The target is a DUF2057 family protein from Shewanella, and the binder is a nanobody; residues are numbered sequentially along each chain shown.

Target sequence: MKNIFTKKTHHILGITFVICSQLYIGTASATTLKTSENLSVVSVNGRSIPSYEKIEVSTEKALIELKYRDNFDTNADDSGNWVTSNSLYLILPFESHKKYELITPTINTEEKARDFIKAPTIQLLVNGHPTGEYKLESQSELFTRMLIGTL

Starting binder sequence: QVQLVESGGGLVQTGGSLRLSCAASGRTDSIVGMGWFRQAPGKEREFVSSIMSASGSTFYANSVKGRFTISRDNAKNTVYLQMNSLKAEDTAVYYCAALALNEDTYSPDLFKMYWGQGTQVTVSS

In silico complex, binder last:
């Protein structure tokens, strides 16, 4: 059994593993991140994200820099009703080959937007499935947390 | 393996100005943000201001907003804190801090904070 089976058939590596390896390697997809339209990704791990690039995450954890911005028109001219946050921060663990999405609650008024900015909580979807809610931190909250402990 | 050296502290009268500098060296490409903390006698160290490396986003504690301005010079790996309209309450040791990616790939922590030795700011009446 061992001698005949292991030398040619169990070294399937020559043909079967090469074929299987090519098949397995050729089907992997990247880990991605996207957000609600009112929430933009500014940087990942201190690296600026150009608006034309797909957001791919290659690390097991990442610091995500986000900004909230939306317009709440009260007339035909939308020049006066923008609500914009300072940068907001979230540290997320990332599993390989998953699609991550950050979703704001429904924010359809200027008052709700200002309330959101005071205590910003988002929903996380992984491959379309809700997994929990996460608080976004200010720059001071991020830096102060590092004073007390490590991230 | 980031080193931070503060300078620019000193004695100043109420209403005066000082400019603090913090020069970073070593693995400065790992720095994602820099900032200033301060510690007054008998008090805990508190956040003052920060600036993020990628976006240049700035943030200020309410107690210094409108009086202090943080800026950076990427060519010199240096962050500045312009301190105007100084008050007695601003008297403290000011510490530069750098938030950096953790170099230890086996650590569960993604980030590490590096600290300078501090520079004394004294605001006299």
């Amino acid at each position: 059994m061992k001698n005949i089976f292991t030398k040619k058939t169990h070294h399937i590596l020559g043909i079967t593993f090469v074929i299987c390896s090519q098949l397995y390697i050729g089907t992997a997809s990247a880990t991605t991140l996207k957000t609600s339209e009112n929430l933009s990704v500014v940087s990942v791990n201190g690296r600026s994200i150009p608006s034309y690039e797909k957001i791919e995450v290659s690390t097991e954890k990442a610091l995500i820099e986000l900004k909230y911005r939306d317009n709440f028109d009260t007339n035909a001219d939308d020049s006066g009703n923008w609500v914009t946050s300072n940068s907001l921060y979230l540290i997320l663990p990332f599993e390989s080959h998953k699609k991550y999405e950050l979703i704001t609650p429904t924010i359809n008024t200027e008052e709700k937007a200002r309330d959101f900015i005071k205590a910003p909580t988002i929903q996380l979807l992984v491959n379309g499935h809700p997994t929990g809610e996460y608080k976004l931190e200010s720059q001071s909250e991020l830096f102060t947390r590092m004073l007390i402990g490590t991230l | 393996q980031v080193q931070l050296v503060e300078s620019g502290g000193g004695l100043v009268q109420t209403g005066g100005s000082l400019r603090l500098s913090c020069a970073a060296s070593g693995r400065t490409d790992s720095i994602v943000g820099m900032g200033w903390f301060r510690q007054a006698p008998g008090k805990e160290r508190e956040f003052v201001s920060s600036i993020m490396s990628a976006s240049g986003s700035t943030f200020y504690a309410n107690s210094v907003k409108g009086r202090f301005t943080i800026s950076r010079d990427n060519a010199k790996n240096t962050v500045y804190l312009q301190m105007n309209s100084l008050k007695a309450e601003d008297t403290a040791v000011y510490y530069c801090a750098a938030l950096a990616l953790n170099e230890d790939t086996y650590s569960p922590d993604l980030f590490k904070m590096y600290w300078g030795q501090g520079t004394q700011v004294t605001v006299s009446s």

Nothing here has been tested at the bench: the structures are computed, and so is every effect on binding.

The first trial pairs L99Y with L101N, both in CDR3. In simulations of the complex with the target, this variant is predicted to bind less favorably than the best design so far, which is still the starting binder. There, binder Leu99 rests against target Leu142, Phe143 and Met146, and binder Leu101 covers target Asn45. Tyr99 keeps Met146 and meets Leu63 instead of the other two, while Asn101 has no lasting contact. Binder Phe37 also loses target Thr144. Reduced nonpolar contact is a plausible reason, though the two swaps cannot be separated. The starting binder stays in place.

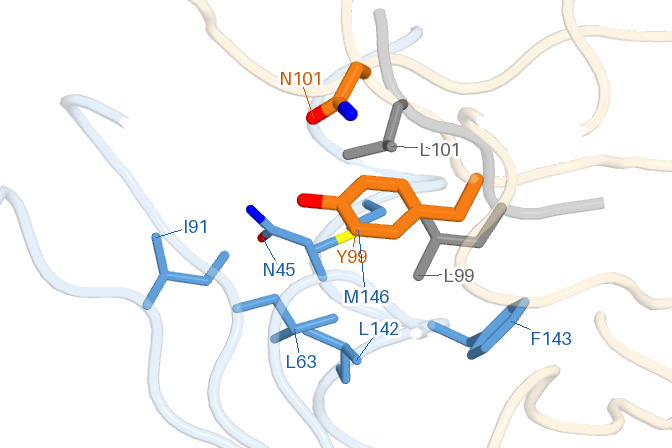
L99Y and L101N near target residues Asn45, Leu142, Phe143 and Met146, with the old side chains gray, the new ones orange and the target's residues blue. The close-ups each come from a single predicted structure, whose polar contacts are dashed; the description keeps to bonds found in a majority of the models.

The next trial combines M52L in CDR2 with L99I and P108I in CDR3. Binding with these three swaps is predicted to worsen greatly. Binder Met52 lies on target Tyr89, Gln139 and Phe143; Leu52 keeps the first two but loses Phe143. Ile99 holds all of Leu99's contacts, and Ile108 gives up only a light touch on target Lys61. Elsewhere, binder Phe37 loses Thr144, Arg45 loses Leu147 and Phe59 loses Ser138. The lost contact with Phe143 may contribute, but no single swap can be blamed. The best design so far is unchanged.

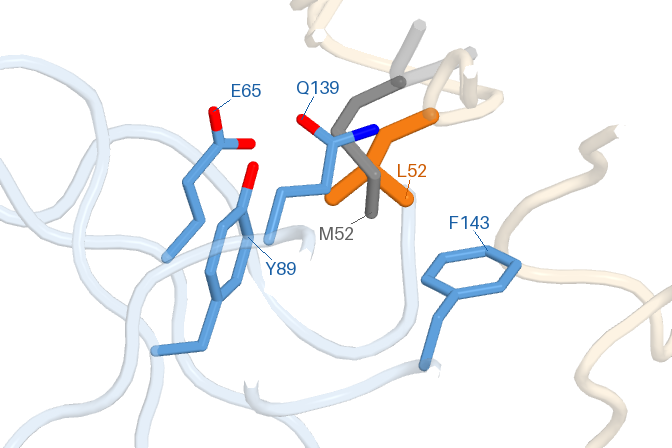
M52L beside target residues Tyr89, Gln139 and Phe143.

Consider I51F with M52R, neighbors in CDR2. Relative to the best design so far, the predicted affinity of this binder for the target is greatly lowered. Before the swaps, binder Ile51 only grazes target Gln139, while Met52 sits against Tyr89, Gln139 and Phe143. The model cannot place the altered complex reliably, so there are no new contacts to interpret. A positive charge where methionine met two aromatic residues may suit the site poorly, but I51F could also matter. Neither swap is kept.

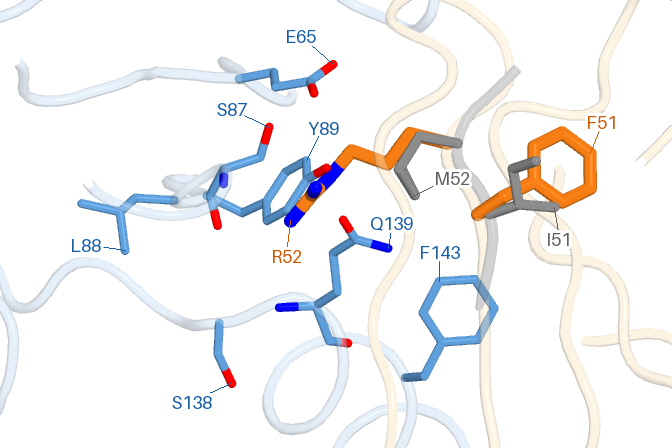
M52R and I51F laid onto the earlier design's pose, near target residues Tyr89, Gln139 and Phe143.

Introduce S57A and T58D, again in CDR2, and what you get is a predicted improvement in binding. Binder Ser57 uses its side chain to hydrogen-bond target Glu65 and Ser87, and its backbone to hydrogen-bond Gln139. Ala57 keeps only the backbone bond. At position 58, threonine and aspartate alike just brush Gln139. The contacts do not explain the gain; on their own, the lost hydrogen bonds would suggest the opposite. What they do show is that the Ser57 side chain is not essential in this pairing. Both swaps are carried forward.

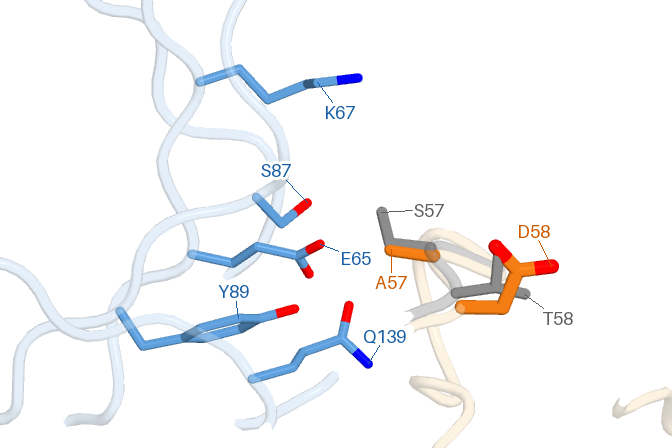
S57A and T58D near target residues Glu65, Ser87 and Gln139.

If A54E, D58G and L110P are applied together to the binder, binding is expected to go down sharply. Binder Ala54 touches target Gly46 and Arg47 and makes a backbone hydrogen bond to Ser48; Glu54 merely grazes Gly46 and Ser48. Gly58 loses the faint contact with Gln139. In CDR3, Leu110 covers Lys61 and Ala62 and pairs backbone to backbone with Leu151, whereas Pro110 keeps only Lys61. The whole pose shifts, and binder Ser55 loses its hydrogen bond to Glu65. Losing contacts in both loops fits the decline, without showing which swap starts it. The best design so far still carries Ala54, Asp58 and Leu110.

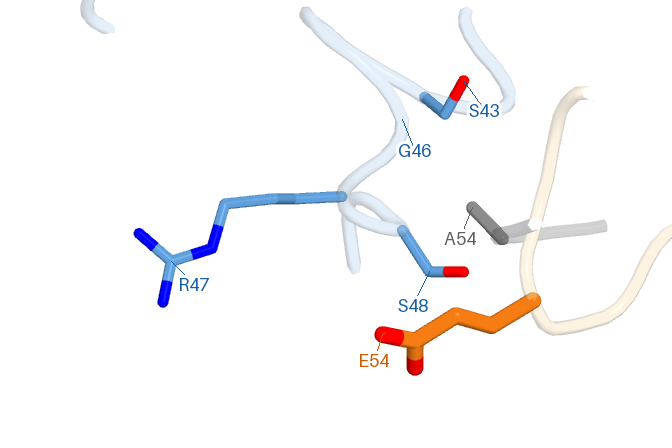
A54E near target residues Gly46, Arg47 and Ser48.

The following trial joins I51Y and F59L in CDR2 to L99Y in CDR3. In simulations of the complex with the target, this variant is predicted to bind far less favorably than the best design so far. Tyr51 grazes target Gln139 just as Ile51 does. Leu59 keeps Gln139 and Ser140 but loses the contact Phe59 has with Ser138. Tyr99 retains Leu142, Phe143 and Met146. Around them, binder Arg45 loses Leu147, Phe47 loses Ser140 and Phe111 loses Met146. The smaller leucine at 59 may cover less of the target, but these modest losses do not fully account for so large a drop. None of the three swaps is kept.

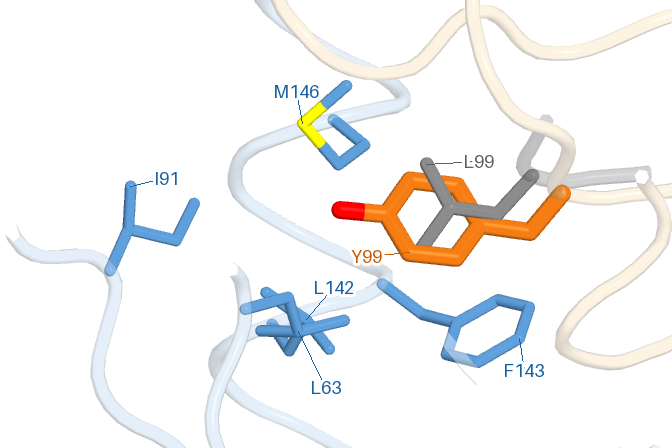
L99Y near target residues Leu142, Phe143 and Met146.

Now V32L in CDR1 is paired with M52T in CDR2. Binding with this pair is predicted to worsen greatly. Binder Val32 lies against target Asn45 and Gly46; Leu32 keeps only Asn45. Met52's broad contact with Tyr89, Gln139 and Phe143 shrinks to a light touch on the first two, and binder Arg45 loses Leu147. Threonine is shorter and more polar than methionine, which probably leaves this patch poorly filled, though V32L may add to the harm. Val32 and Met52 remain.

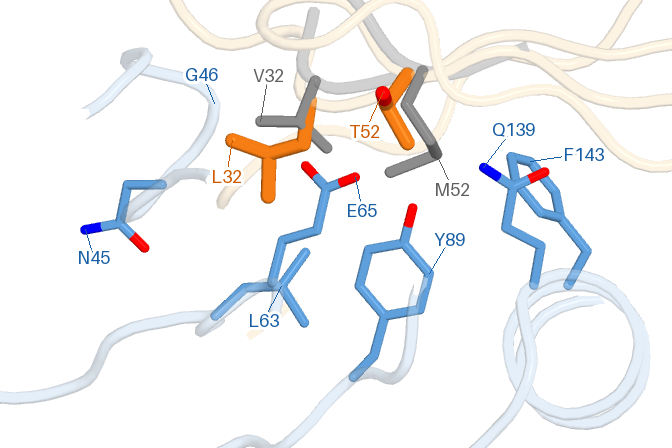
M52T and V32L near target residues Asn45, Gly46, Tyr89 and Phe143.

Consider V32I, A54G and D109Y, one swap in each CDR. Relative to the best design so far, the predicted affinity of this binder for the target is raised. Ile32 stays on target Asn45 but leaves Gly46. Gly54 loses Ala54's packing against Gly46 and Arg47, keeps the backbone hydrogen bond to Ser48 and adds a backbone pairing with Gly46. Asp109 both hydrogen-bonds and touches Thr150; Tyr109 keeps only the touch. Binder Leu110 loses Ala62. With contacts both won and lost, the gain cannot be assigned to one swap. All three are carried forward.

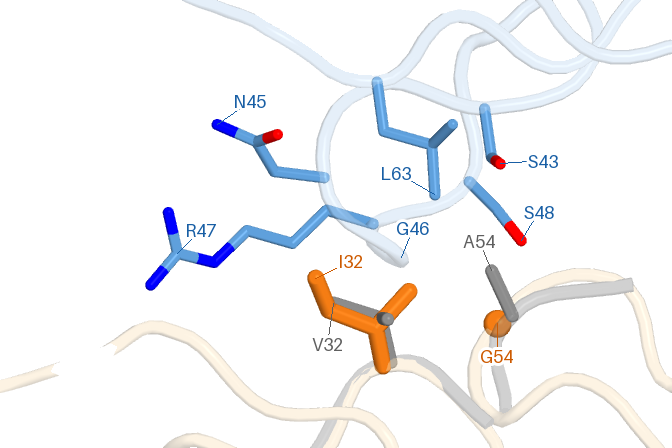
A54G and V32I near target residues Asn45, Gly46, Arg47 and Ser48.

Introduce F111L, a lone swap in CDR3, and what you get is a predicted improvement in binding. Binder Phe111 lies against target Ala62, Leu63 and Ile91. Leu111 instead meets Met146 and forms a backbone pairing with Leu151. Nearby, binder Pro108 gains a backbone hydrogen bond to Lys61, and Leu110 gains Ala62 and Leu63. In exchange, Ile32 loses Asn45 and Gly54 loses its pairing with Gly46. The smaller leucine may let the rest of CDR3 settle more closely on the target. Because F111L is the only change, the predicted gain belongs to it, and it is carried forward.

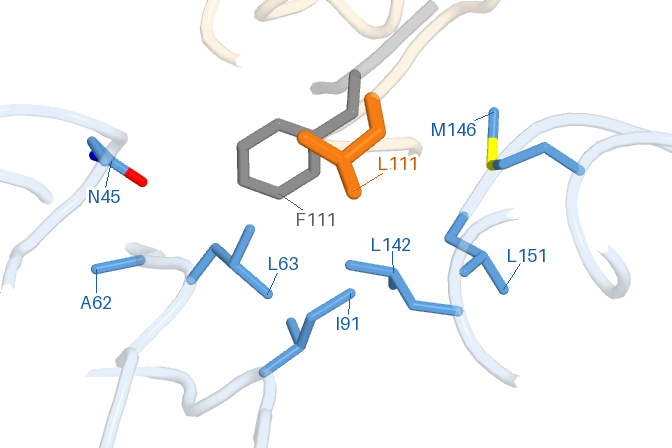
F111L near target residues Ala62, Leu63, Ile91, Met146 and Leu151.

If M34L in CDR1, A57Y in CDR2 and L99W in CDR3 are applied to the binder, binding is expected to go down sharply. Met34's light touch on target Phe143 disappears with Leu34. Tyr57 meets Ser87 but loses Ala57's backbone hydrogen bond to Gln139. Trp99 keeps Phe143 and Met146 but not Leu142. Binder Gly54 regains its pairing with Gly46, yet Phe37 loses Phe143 and Thr144, and Arg45 loses Leu147. The two much larger side chains may disturb the fit, though their effects cannot be divided. The best design so far is unchanged.

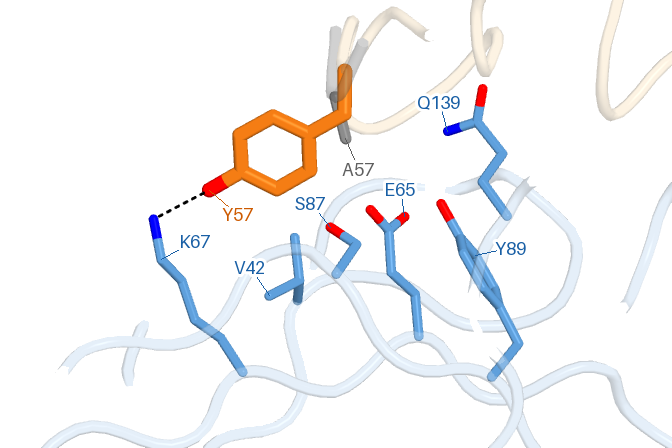
A57Y near target residues Glu65, Ser87 and Gln139.

The next trial places D104F, S107T and P108S together in CDR3. In simulations of the complex with the target, this variant is predicted to bind about as favorably as the best design so far. Positions 104 and 107 have no lasting target contact before or after. Ser108 preserves the hydrogen bond that Pro108's backbone makes to target Lys61. The unchanged contacts fit the level result. With no predicted gain, the three swaps are not carried forward.

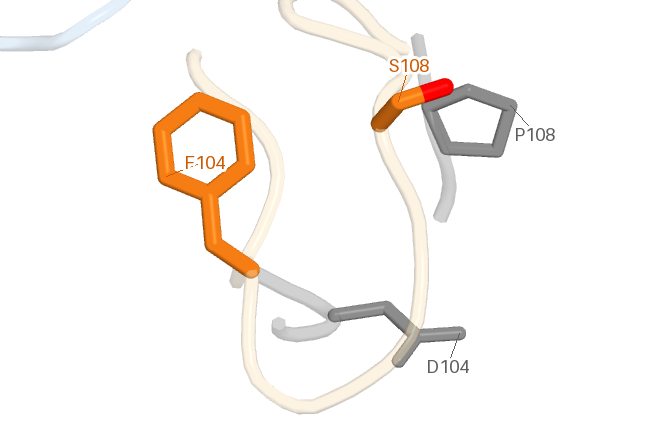
P108S and D104F, with no target residue close enough to be drawn.

Here G33K in CDR1 meets Y109M and M113I in CDR3. Binding with these swaps is predicted to worsen greatly. In the best design so far, binder Gly33 grazes target Phe143, Tyr109 covers Thr150 and Leu151, and Met113 lies on Phe143 and Met146. The model gives no dependable placement for the variant, so its contacts cannot be read. A bulky, charged lysine close to Phe143 is one possible cause, but the trial does not isolate it. Gly33, Tyr109 and Met113 all stay.

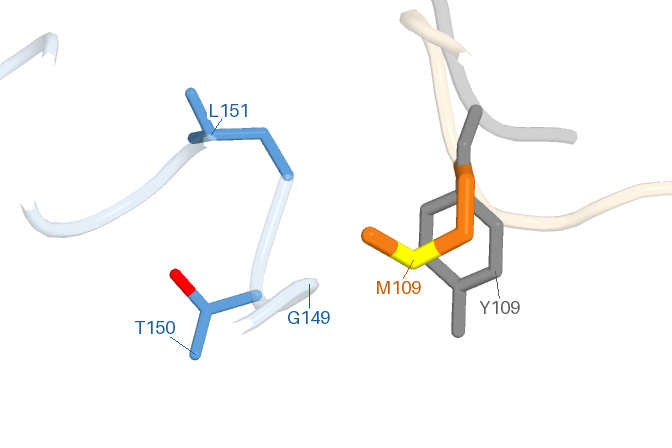
Y109M near target residues Thr150 and Leu151.

Consider F59L in CDR2 with Y109T and L111D in CDR3. Relative to the best design so far, the predicted affinity of this binder for the target is greatly lowered. Leu59 keeps target Gln139 and Ser140 but loses Asn86 and Ser138. Thr109 gives up Thr150 and Leu151 for a faint touch on Lys61. Asp111 still meets Met146 but loses the backbone pairing with Leu151. Binder Phe37, Phe47 and Pro108 also lose contacts, and new ones from Ile32 and Gly54 do not make up for them. A negative charge against Met146 is a likely mismatch, though it is only one of three changes. The swaps are dropped.

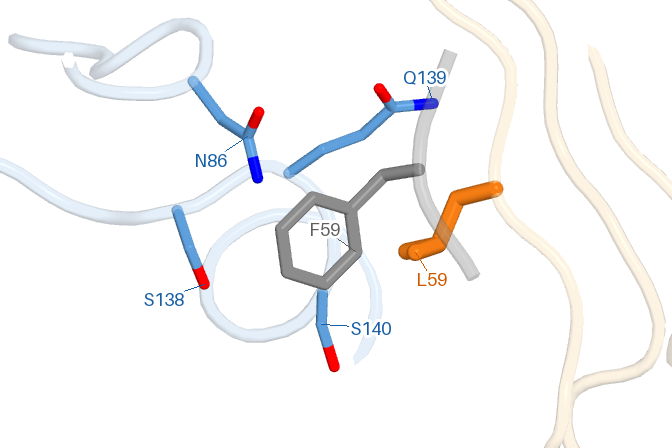
F59L near target residues Asn86, Ser138, Gln139 and Ser140.

Introduce S107T by itself in CDR3 and what you get is no clear predicted shift in binding. Neither binder Ser107 nor Thr107 has a lasting contact with the target. The swap adds one methyl group away from the interface, which fits the flat result. Ser107 is retained.

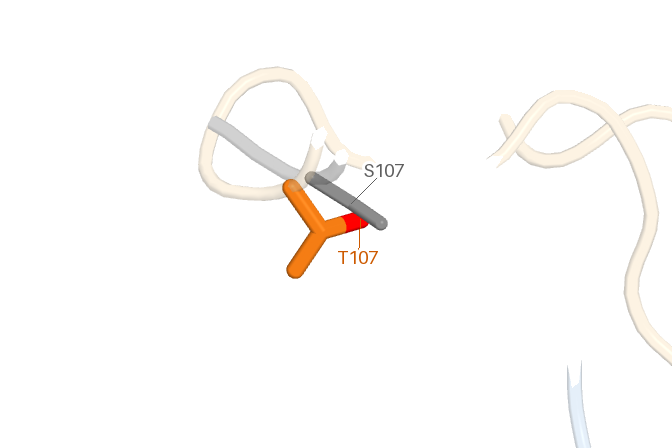
S107T, with no target residue close enough to be drawn.

If S50Y and D58E in CDR2 are applied to the binder along with L101Y in CDR3, binding is expected to go down sharply. Binder Ser50 hydrogen-bonds target Gln139 through both backbone and side chain, and also touches Phe143. Asp58 brushes Gln139, and Leu101 covers Asn45. No trustworthy pose emerges for the variant. Tyrosine is much larger than serine and may not fit at position 50, but the other swaps leave that unproven. The best design so far keeps Ser50, Asp58 and Leu101.

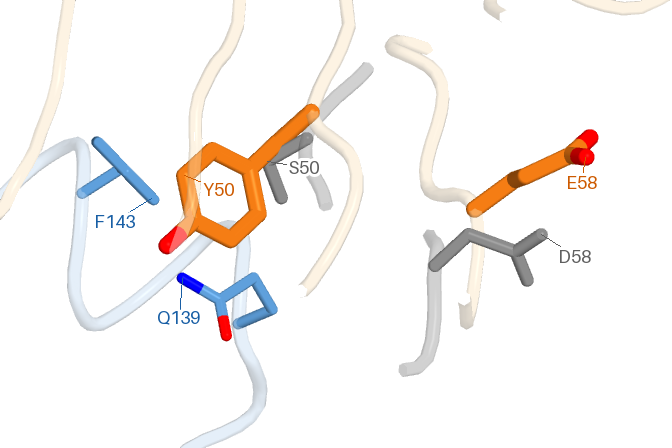
S50Y and D58E near target residues Gln139 and Phe143.

The next trial changes three CDR3 neighbors: Y109D, L110T and L111P. In simulations of the complex with the target, this variant is predicted to bind less favorably than the best design so far. Asp109 leaves target Thr150 and Leu151 for Thr59 and a side-chain hydrogen bond to the backbone of Glu60. Leu110 spans Lys61, Ala62, Leu63 and Ile91 and pairs with Leu151; Thr110 only grazes Lys61. Pro111 meets Ile91 but loses Met146 and the other backbone pairing with Leu151. Ile32 and Gly54 gain contacts, while Phe59 and Pro108 lose some. The smaller, more polar threonine probably gives up useful nonpolar cover, although the trial tests all three swaps at once. None is carried forward.

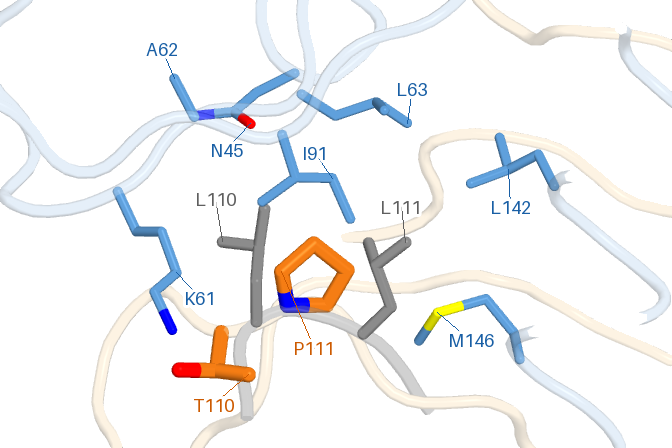
L110T and L111P near target residues Lys61, Ala62, Leu63, Ile91 and Met146.

Now S55T in CDR2 is joined to S107T in CDR3. Binding with this pair is predicted to hold about level. Thr55 keeps Ser55's hydrogen bond to target Glu65 and adds packing against Val42, Ser48 and Glu65. Thr107 again has no lasting contact, and binder Pro108 loses its backbone hydrogen bond to Lys61. The gain at one site may be offset by the loss at the other. The pair is not carried forward.

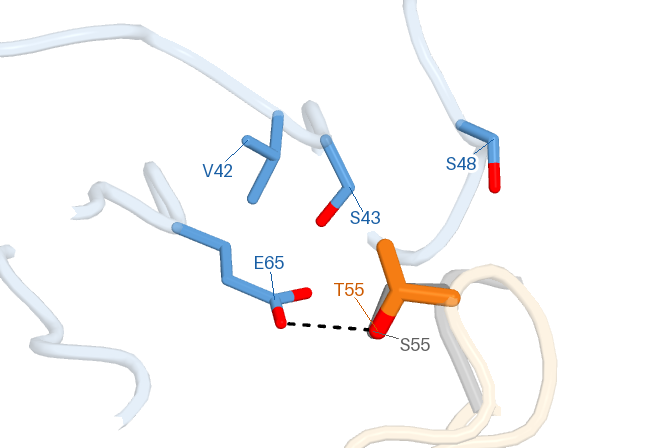
S55T near target residues Val42, Ser48 and Glu65.

The overall best is therefore the design reached with F111L. It carries V32I, A54G, S57A, T58D, D109Y and F111L, and is predicted to bind far better than the starting binder.

Final binder sequence: QVQLVESGGGLVQTGGSLRLSCAASGRTDSIIGMGWFRQAPGKEREFVSSIMSGSGADFYANSVKGRFTISRDNAKNTVYLQMNSLKAEDTAVYYCAALALNEDTYSPYLLKMYWGQGTQVTVSS

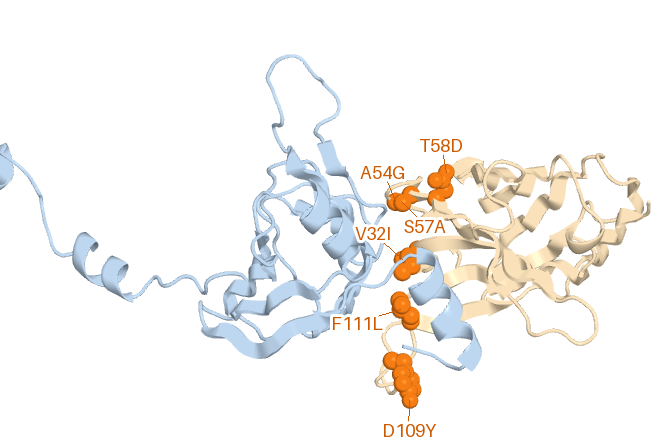
The whole final complex, with the target pale blue, the binder pale orange and the side chains that differ from the start shown as orange spheres.

For this target, the predictions favor a binder with a nonpolar core around target Phe143 and Met146. Leu99 and Met113 serve it from CDR3, and Met52 reaches Phe143 from CDR2. Every trial that replaces Met52 or Leu99 is predicted to do worse, always with other swaps present, so keeping both is the cautious choice. Phe59 also deserves to stay: both trials with leucine there lose contact and are predicted to fall sharply.

Along CDR3, Leu110 offers nonpolar cover for Ala62, Leu63 and Ile91 and a backbone pairing with Leu151. Leucine at 111 has the clearest support, since it was tested alone. Tyrosine at 109 belongs to an improved combination, and the trials that replace it decline, but none isolates its effect.

In CDR2, small residues at 50 and 54 go with backbone hydrogen bonds to Gln139 and Ser48. A hydroxyl at 55 can reach Glu65, and serine and threonine both provide it. Alanine at 57 is acceptable beside Asp58, although the contacts do not say why that pair helps. Position 107 tolerates serine or threonine and offers little leverage.

What to avoid, with the doubt that combined swaps leave, is charge at 52, 54 or 111, large side chains at 50 or 57, and proline at 110 or 111.